# Designing a minibinder against the addiction module toxin RelE

Target, RelE from Caulobacteraceae: MNVIARTALEAFWTRHPAARASLTAWYAVVRHATWASFADLKLTFNSADMVGDGKVVFNVGGNNYRIVGLVGFRAKRVFILWIGTHAEYNRLDVKKL

Starting minibinder: QKSLADLADGLERDLDKDTAYLRFKDLTKAQAKEVAKRAKKLKGFKSSEVERDGDTLVLRIKMSASDASKLILEIMDSEDLQ

This is the structural model for those sequences.
Amino acid sequence: MNVIARTALEAFWTRHPAARASLTAWYAVVRHATWASFADLKLTFNSADMVGDGKVVFNVGGNNYRIVGLVGFRAKRVFILWIGTHAEYNRLDVKKL
Amino acid sequence: QKSLADLADGLERDLDKDTAYLRFKDLTKAQAKEVAKRAKKLKGFKSSEVERDGDTLVLRIKMSASDASKLILEIMDSEDLQ
């Protein structure tokens, strides 16, 4: 999958250095994945959830971080909408992303 | 493919104001028209601006944050923009 964009990850781990290893691993997995559907994605990330119209929530670094991504299965693209801590995600209205 | 992979190159959001600022770079004239047309159909559309950058176009869109995500998905998964 083409990830748009790595700079969003870099901005986050500059503020949260402990996240760098987990986010780098997530990026590498997604970059080499070729998911045809959410079912395929869920085989790669079994804790991932579809939260509406192409929005997928990924758990990264165990229970520490969340990524909200738009997944285009036809074009093989993932657009990073939002990255944050678990606590920040609990205060987020994902419908407004 | 590099340019197409970064179509929605700039996204800034103010979720308190329900506003997103989108930038699409490296567009042809046809792509810029199609993206703007799709954006204008969404209720949250506020404005669009096109400028020339060499042989390609840059499209800037101001719209609601929720509709910006819908637009991005439609654009990045569209055959006409790949």

All structures and binding outcomes described here came from computational prediction, not from measurement.

## Beside the target's Phe79 and Leu81

Trial 1 made the binder mutation p.Arg13Lys, and predicted affinity was essentially unchanged. Arg13, in the binder's first strand, had donated a hydrogen bond to the backbone of the target's Leu81, whereas lysine only brushed Leu81 and Leu97. That bond seemed dispensable, although a new salt bridge from binder Asp6 to target Arg77 may have compensated. The starting design remained the current lead.

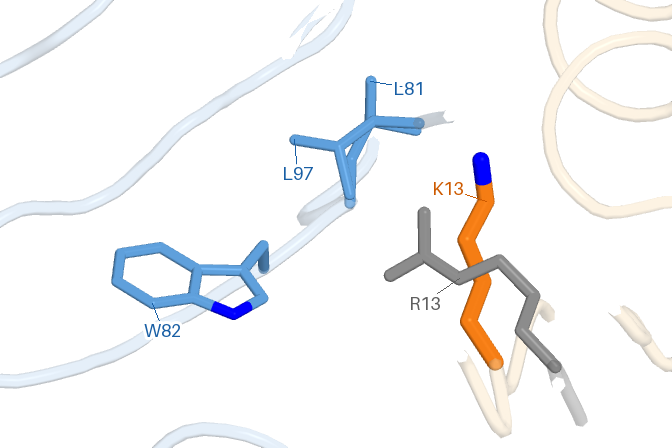
The p.Arg13Lys mutation near target Leu81, Trp82 and Leu97, with the old side chain in gray, the new one in orange and target residues in blue. The close-ups each come from a single predicted structure, whose polar contacts are dashed; the text goes by what most predictions agree on, which may be fewer bonds.

With p.Arg13Ser/p.Leu73Val, trial 2 also came out level in the prediction. Ser13 gave up the bond to target Leu81 and rested against Phe79, while Val73, in the binder's third helix, preserved leucine's hydrophobic contact with target Leu70. The smaller side chains appeared tolerable together, but neither was kept.

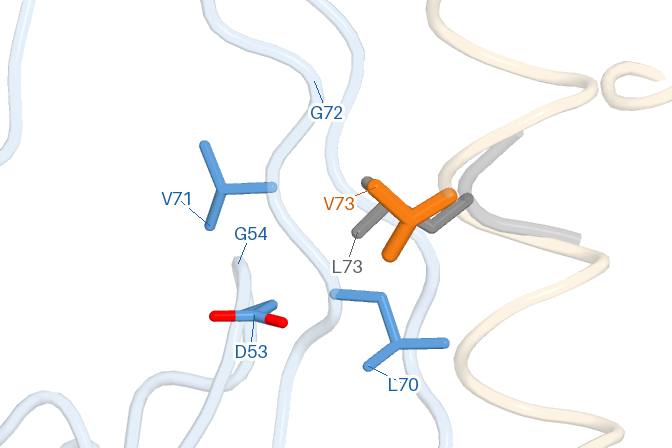
The p.Leu73Val mutation beside target Asp53, Gly54, Leu70, Val71 and Gly72.

In trial 3, p.Ala8Val raised predicted affinity sharply. Both residues lay against the target's Phe79 from the binder's first helix, but valine's two extra carbons probably covered the aromatic ring more fully. Nearby, binder Gln1, Ser3 and Asp6 gained contacts with target Arg77, while binder Met76 lost its backbone hydrogen bond to it. This variant became the current lead.

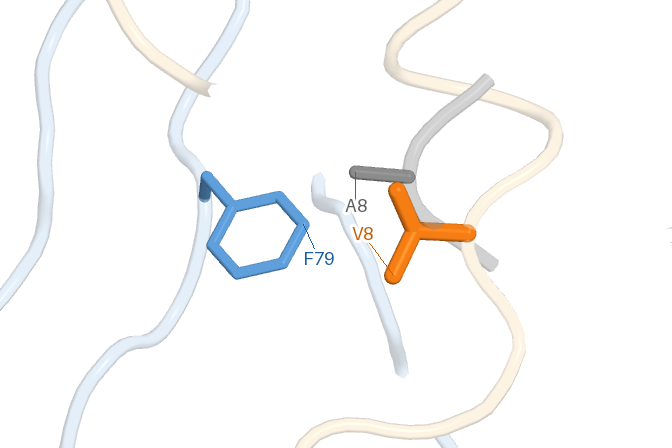
The p.Ala8Val mutation next to target Phe79.

The modelled interface deteriorated severely in trial 4, p.Leu11Tyr/p.Arg13Gln/p.Met76Glu. No reliable binding arrangement emerged, so new contacts could not be assigned. In the current lead, Leu11 and Met76 both met the target's Phe79, and Met76 also met Leu70. Placing a charged glutamate on this hydrophobic surface was plausibly costly, but the mutations were not tested separately.

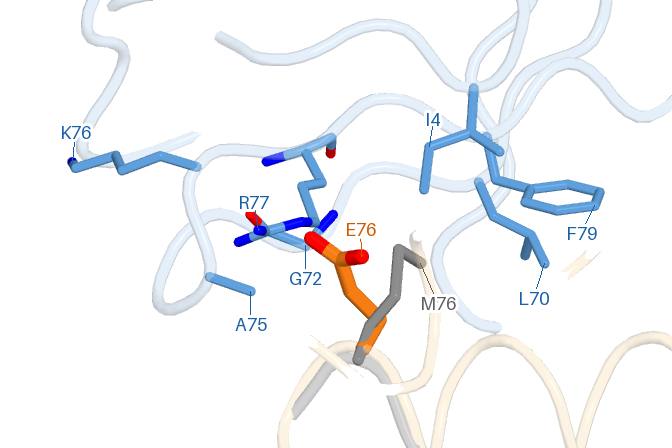
The p.Met76Glu mutation, with the variant laid onto the earlier pose, near target Ile4, Leu70, Arg77 and Phe79.

## Around the target's Arg74 and Arg77

Trial 5, p.Ala5Ser/p.Asp77Glu, was predicted to bind worse. In the binder's third helix, Asp77 had only grazed the target loop around Arg74. The longer glutamate lay against Gly72 and Arg74 and hydrogen-bonded to the backbone of Phe73, Arg74 and Ala75. Ser5 stayed peripheral in the first helix, and binder Asp6 lost its packing against target Arg77. The added bonds did not secure a net gain.

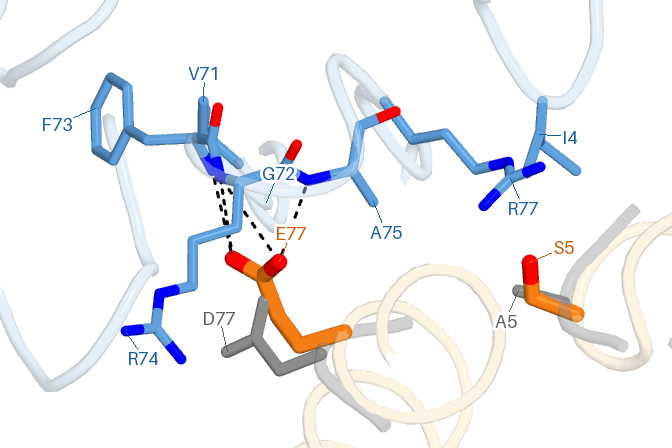
The p.Ala5Ser/p.Asp77Glu mutations with target Ile4, Gly72, Phe73, Arg74, Ala75 and Arg77.

Trial 6 tested p.Ala5Ser alone, and predicted binding was much weaker. Where alanine had lightly touched the target's Ile4 and Phe79, serine hydrogen-bonded to Arg77, but binder Gln1 and Asp6 lost contacts with that arginine. Serine may have unsettled the first helix in this background. The milder loss in trial 5 suggested that Glu77 had been helping.

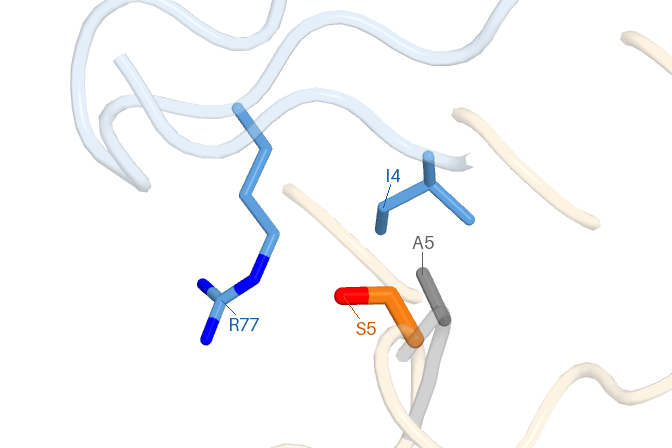
The p.Ala5Ser mutation near target Ile4 and Arg77.

The pair p.Ala5Ser/p.Ala36Lys came out far behind in the prediction in trial 7. Ser5 formed a backbone hydrogen bond with target Arg77, while binder Gln1 and Ser3 lost their hold on it. Position 36, in the binder's second helix, had no lasting target contact as either residue. Serine alone could have accounted for the decline.

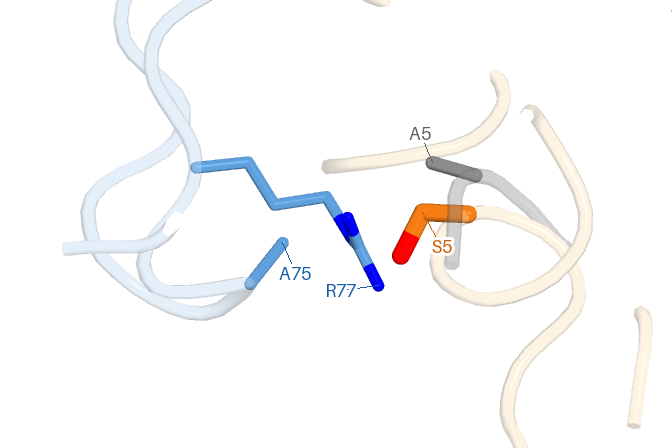
The p.Ala5Ser mutation near target Ala75 and Arg77, with the old binder laid onto the new pose.

In trial 8, predicted affinity fell steeply with p.Ala36Lys alone. Lysine again stayed clear of the target, and the only notable change was new packing between binder Glu79 and target Arg74. The contacts did not explain the loss; an effect on the binder's own fold was one possibility.

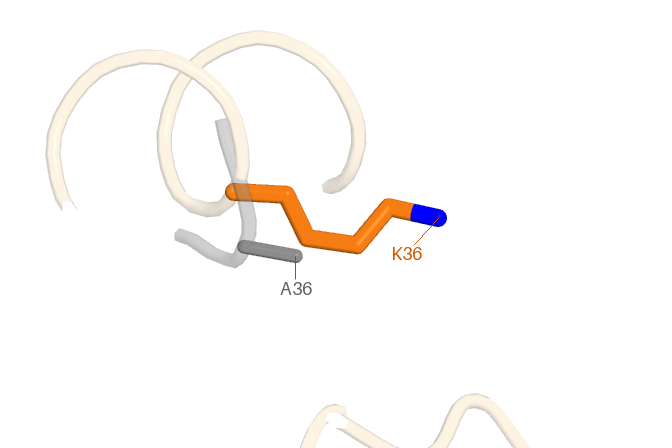
The p.Ala36Lys mutation, with no target residue close enough to be drawn.

## The hydrophobic face and its rim

Predicted binding was weaker in trial 9, p.Leu11Trp. Leucine, in the loop after the binder's first helix, had leaned on the target's Phe79, and tryptophan reached both Phe79 and Leu81. Although an indole ring suits hydrophobic partners, its bulk may have kept the surrounding surfaces from seating well.

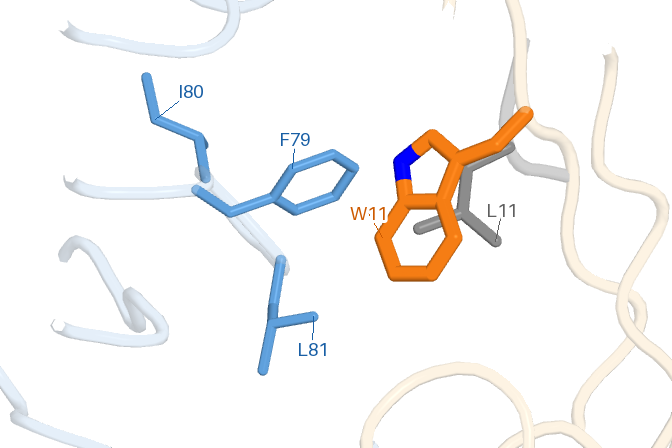
The p.Leu11Trp mutation beside target Phe79, Ile80 and Leu81.

Trial 10 introduced p.Ala5Gly/p.Arg13Phe, and the modelled interface deteriorated greatly. Phe13 retained arginine's contact with target Leu97, but its ring could not donate the hydrogen bond to Leu81. Gly5 remained marginal, like alanine, and may have loosened the helix. Binder Glu79 also lost a salt bridge with target Arg74. Either mutation could have been responsible.

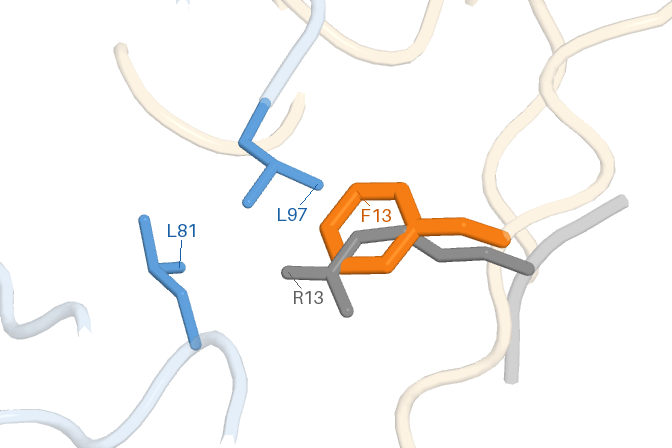
The p.Arg13Phe mutation near target Leu81 and Leu97.

In trial 11, p.Ser3Ile/p.Asp6Phe/p.Ser66Glu was predicted to bind far worse. Ser3 and Asp6 had both engaged the target's Arg77, the aspartate through a salt bridge. Ile3 made no persistent contact, Phe6 merely skimmed target Ile4, and Glu66 stayed at the fringe near Lys95. Hydrophobic residues probably made poor partners for this charged rim, though no single mutation could be blamed.

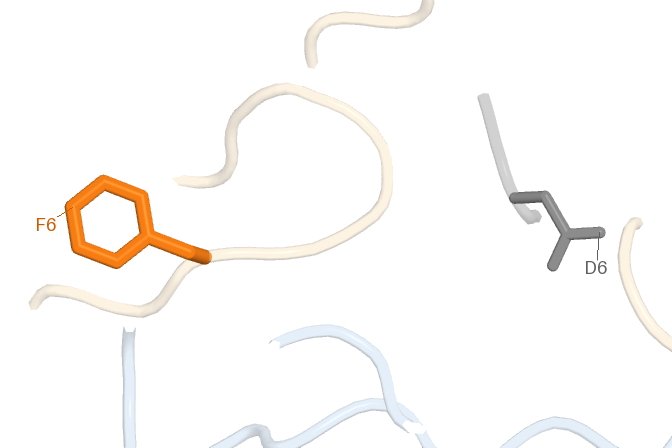
The p.Asp6Phe mutation, with the old binder laid onto the new pose and no target residue close enough to be drawn.

Predicted affinity fell in trial 12, p.Val8Ile/p.Arg13Pro/p.Met76Phe. Ile8 kept the contact with target Phe79, and Phe76 spread across Ile4, Gly72, Ala75, Arg77 and Phe79 while leaving Leu70. Pro13 lost the bond to target Leu81 and, lacking a backbone NH, may have distorted its strand. A broader footprint at position 76 did not rescue the combination.

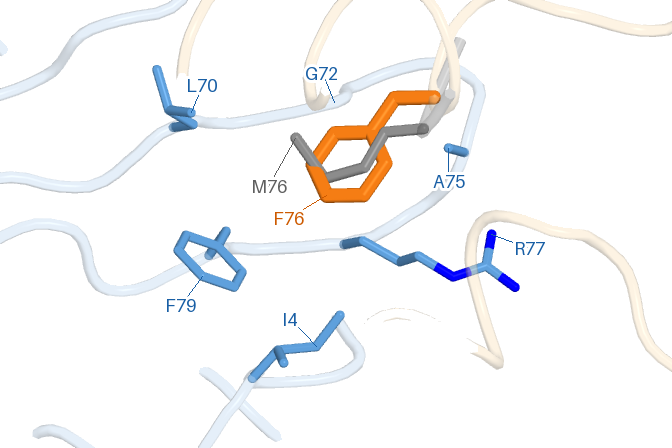
The p.Met76Phe mutation among target Ile4, Leu70, Gly72, Ala75, Arg77 and Phe79.

## Polar contacts along the target's loops

Trial 13, p.Asp6Glu/p.Ser69Ala/p.Asp77Asn, came out behind in the prediction. The binder shifted on the target. Ala69 still met target Leu81 but lacked the hydroxyl that had presumably bonded to the Leu97 backbone. Glu6 exchanged the salt bridge with target Arg77 for a backbone hydrogen bond, and Asn77 drifted out of contact. The loss of polar anchors may have allowed the shift.

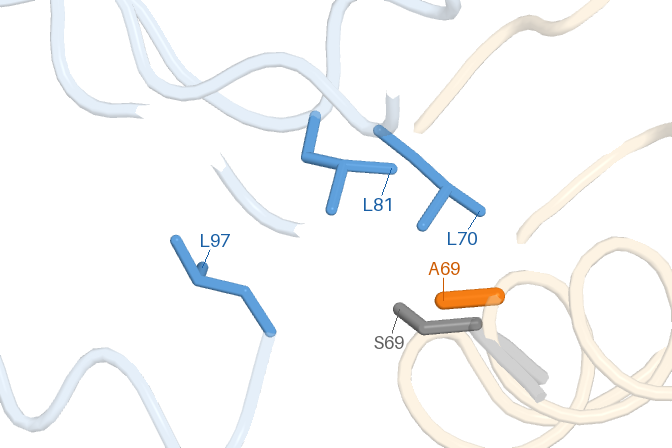
The p.Ser69Ala mutation near target Leu70, Leu81 and Leu97.

With p.Ala5Ser/p.Leu11Ala/p.Asp77Glu in trial 14, the modelled interface improved. Glu77 again bonded to the target backbone from Phe73 to Ala75, and Ser5 hardly touched Arg77. Ala11 withdrew from close contact with target Phe79, which binder Arg13 now reached, while binder Asp9 gained a hydrogen bond to target Asn2 and a salt bridge to Arg77. Only Ala11 distinguished this variant from trial 5, suggesting that a small residue let its neighbors settle. All three mutations entered the current lead.

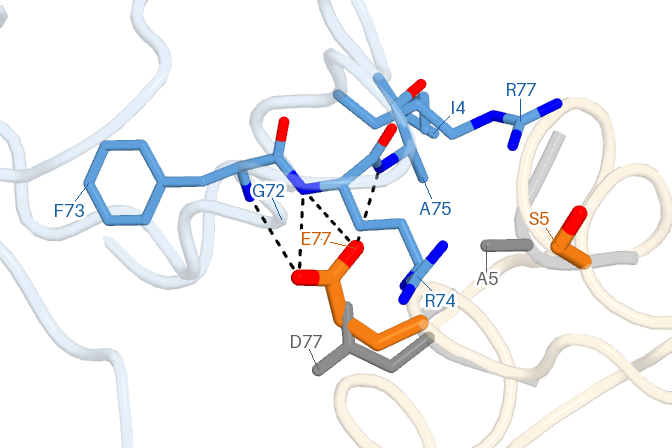
The p.Ala5Ser/p.Asp77Glu mutations with target Ile4, Gly72, Phe73, Arg74, Ala75 and Arg77.

Predicted binding was much weaker for p.Arg13Phe/p.Glu77Phe/p.Glu79Asp in trial 15. Phe77 could not accept glutamate's hydrogen bonds from the target loop, and the shorter Asp79 lost the salt bridge to target Arg74. Phe13 still covered target Phe79 and Leu81, without the backbone bond. Losing both acidic contacts was a likely cost, though Phe13 may have contributed.

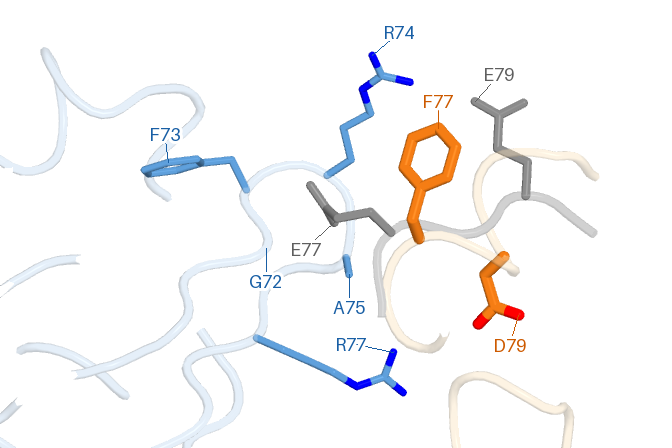
The p.Glu77Phe/p.Glu79Asp mutations beside the target segment from Gly72 to Arg77.

Trial 16, p.Arg13Ile/p.Asp18Phe/p.Glu79Leu, left predicted affinity about where it was. Ile13 kept target Phe79 but released Leu81, and Leu79 abandoned the salt bridge with target Arg74. In a binder loop, Phe18 settled against target Lys96 and Leu97, where aspartate had made little contact. New packing may have balanced the lost polar bonds, and the current lead stood.

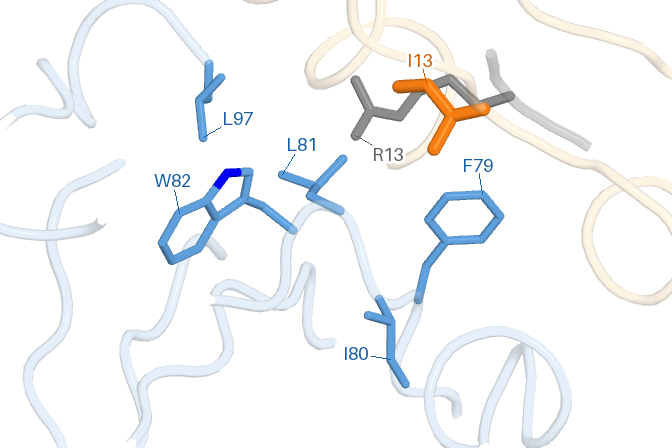
The p.Arg13Ile mutation near target Phe79, Ile80, Leu81, Trp82 and Leu97.

## The binder's first helix and strand

In trial 17, p.Asp6Glu/p.Asp16Val was predicted to bind better. Glu6 only grazed the target's Arg77, giving up aspartate's salt bridge, and position 16 had no stable target contact before or after. The contacts therefore offered no explanation. Glutamate generally suits helices, and valine strands, better than aspartate does, so the binder's fold may have benefited. Both mutations were carried forward.

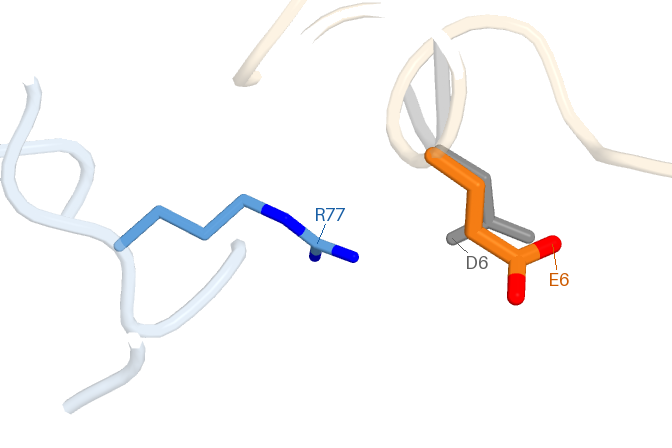
The p.Asp6Glu mutation next to target Arg77.

Predicted affinity dropped sharply with p.Arg13Tyr in trial 18. Tyrosine lay against the target's Leu81 and Leu97 but lost arginine's backbone bond and its contact with Phe79. Salt bridges from binder Asp9 to target Arg77 and from binder Asp18 to target Lys96 also disappeared. Since lysine, serine and isoleucine had been tolerated in other backgrounds, the rigid ring seemed a likelier cause than the missing hydrogen bond.

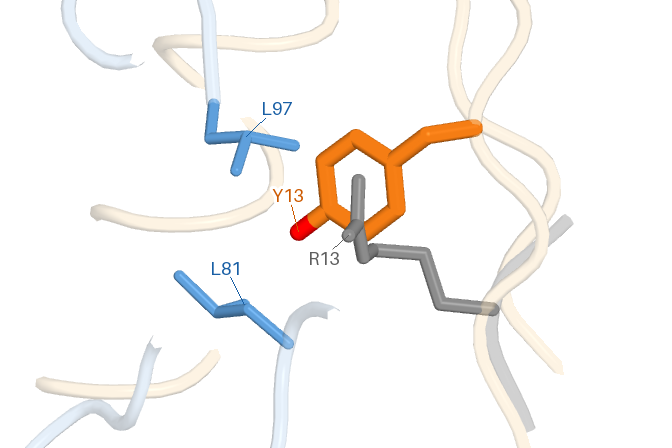
The p.Arg13Tyr mutation near target Leu81 and Leu97, with the old binder laid onto the new pose.

Trial 19 restored leucine with p.Ala11Leu and came out far behind in the prediction. Like alanine, leucine touched the target only lightly, but binder Arg13 lost its packing against target Phe79 and Leu81, and binder Asp9 lost its salt bridge. This reversed gains seen in trial 14 and supported the inference that bulk at position 11 hindered neighboring contacts.

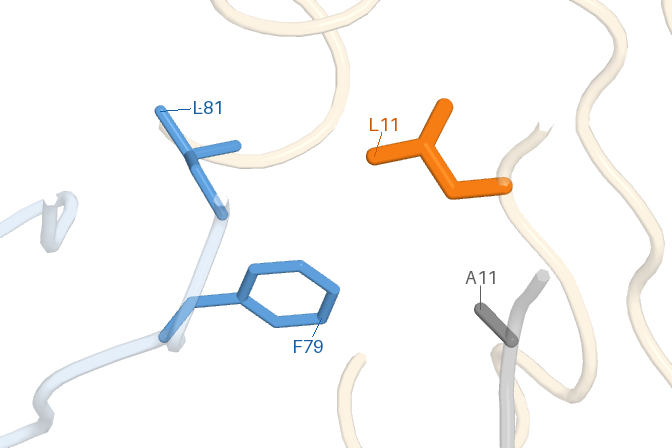
The p.Ala11Leu mutation near target Phe79 and Leu81, with the old binder laid onto the new pose.

## What the predictions favored at the RelE surface

The best design came from trial 17 and carried p.Ala5Ser/p.Asp6Glu/p.Ala8Val/p.Leu11Ala/p.Asp16Val/p.Asp77Glu. Its interface was confidently modelled, and it was predicted to bind far better than the starting design.

Final minibinder: QKSLSELVDGAERDLVKDTAYLRFKDLTKAQAKEVAKRAKKLKGFKSSEVERDGDTLVLRIKMSASDASKLILEIMESEDLQ

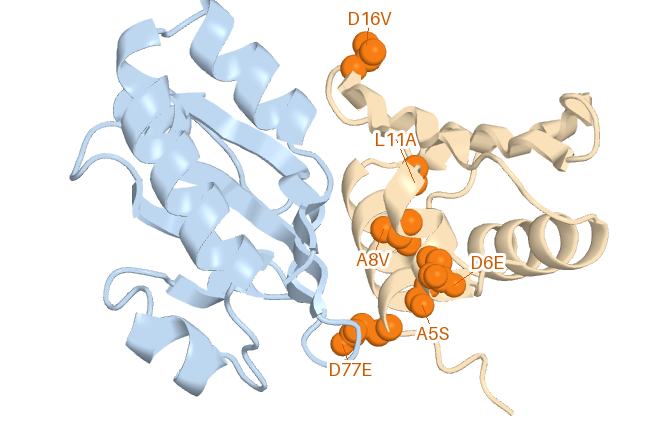
The final complex, with the target in pale blue, the binder in pale orange and side chains that differ from the start as orange spheres.

The predictions favored moderately sized hydrophobic side chains over the target's Leu70 and Phe79, supplied by binder Val8, Ile72, Leu73 and Met76. Valine at position 8 gave the clearest single gain, while position 11 did best as alanine. Binder Arg13 and Ser69 combined packing with hydrogen bonds to the backbones of target Leu81 and Leu97, respectively, although position 13 tolerated some nonaromatic replacements.

Around this center, the predictions favored acidic residues. Binder Glu77 reached the target backbone from Phe73 to Ala75, while binder Asp9, Asp18 and Glu79 paired with target Arg77, Lys96 and Arg74, respectively. The last two appeared replaceable when other packing was gained.

The predictions disfavored large residues at binder position 11, aromatic rings at 13 and lysine at 36. Ser5 was costly alone and succeeded only alongside Ala11 and Glu77. Combinations that put a charge at 76, or removed the acid at 6 or 77, also fared poorly. Extra contacts were no guarantee of stronger predicted binding: a side chain also had to leave room for its neighbors.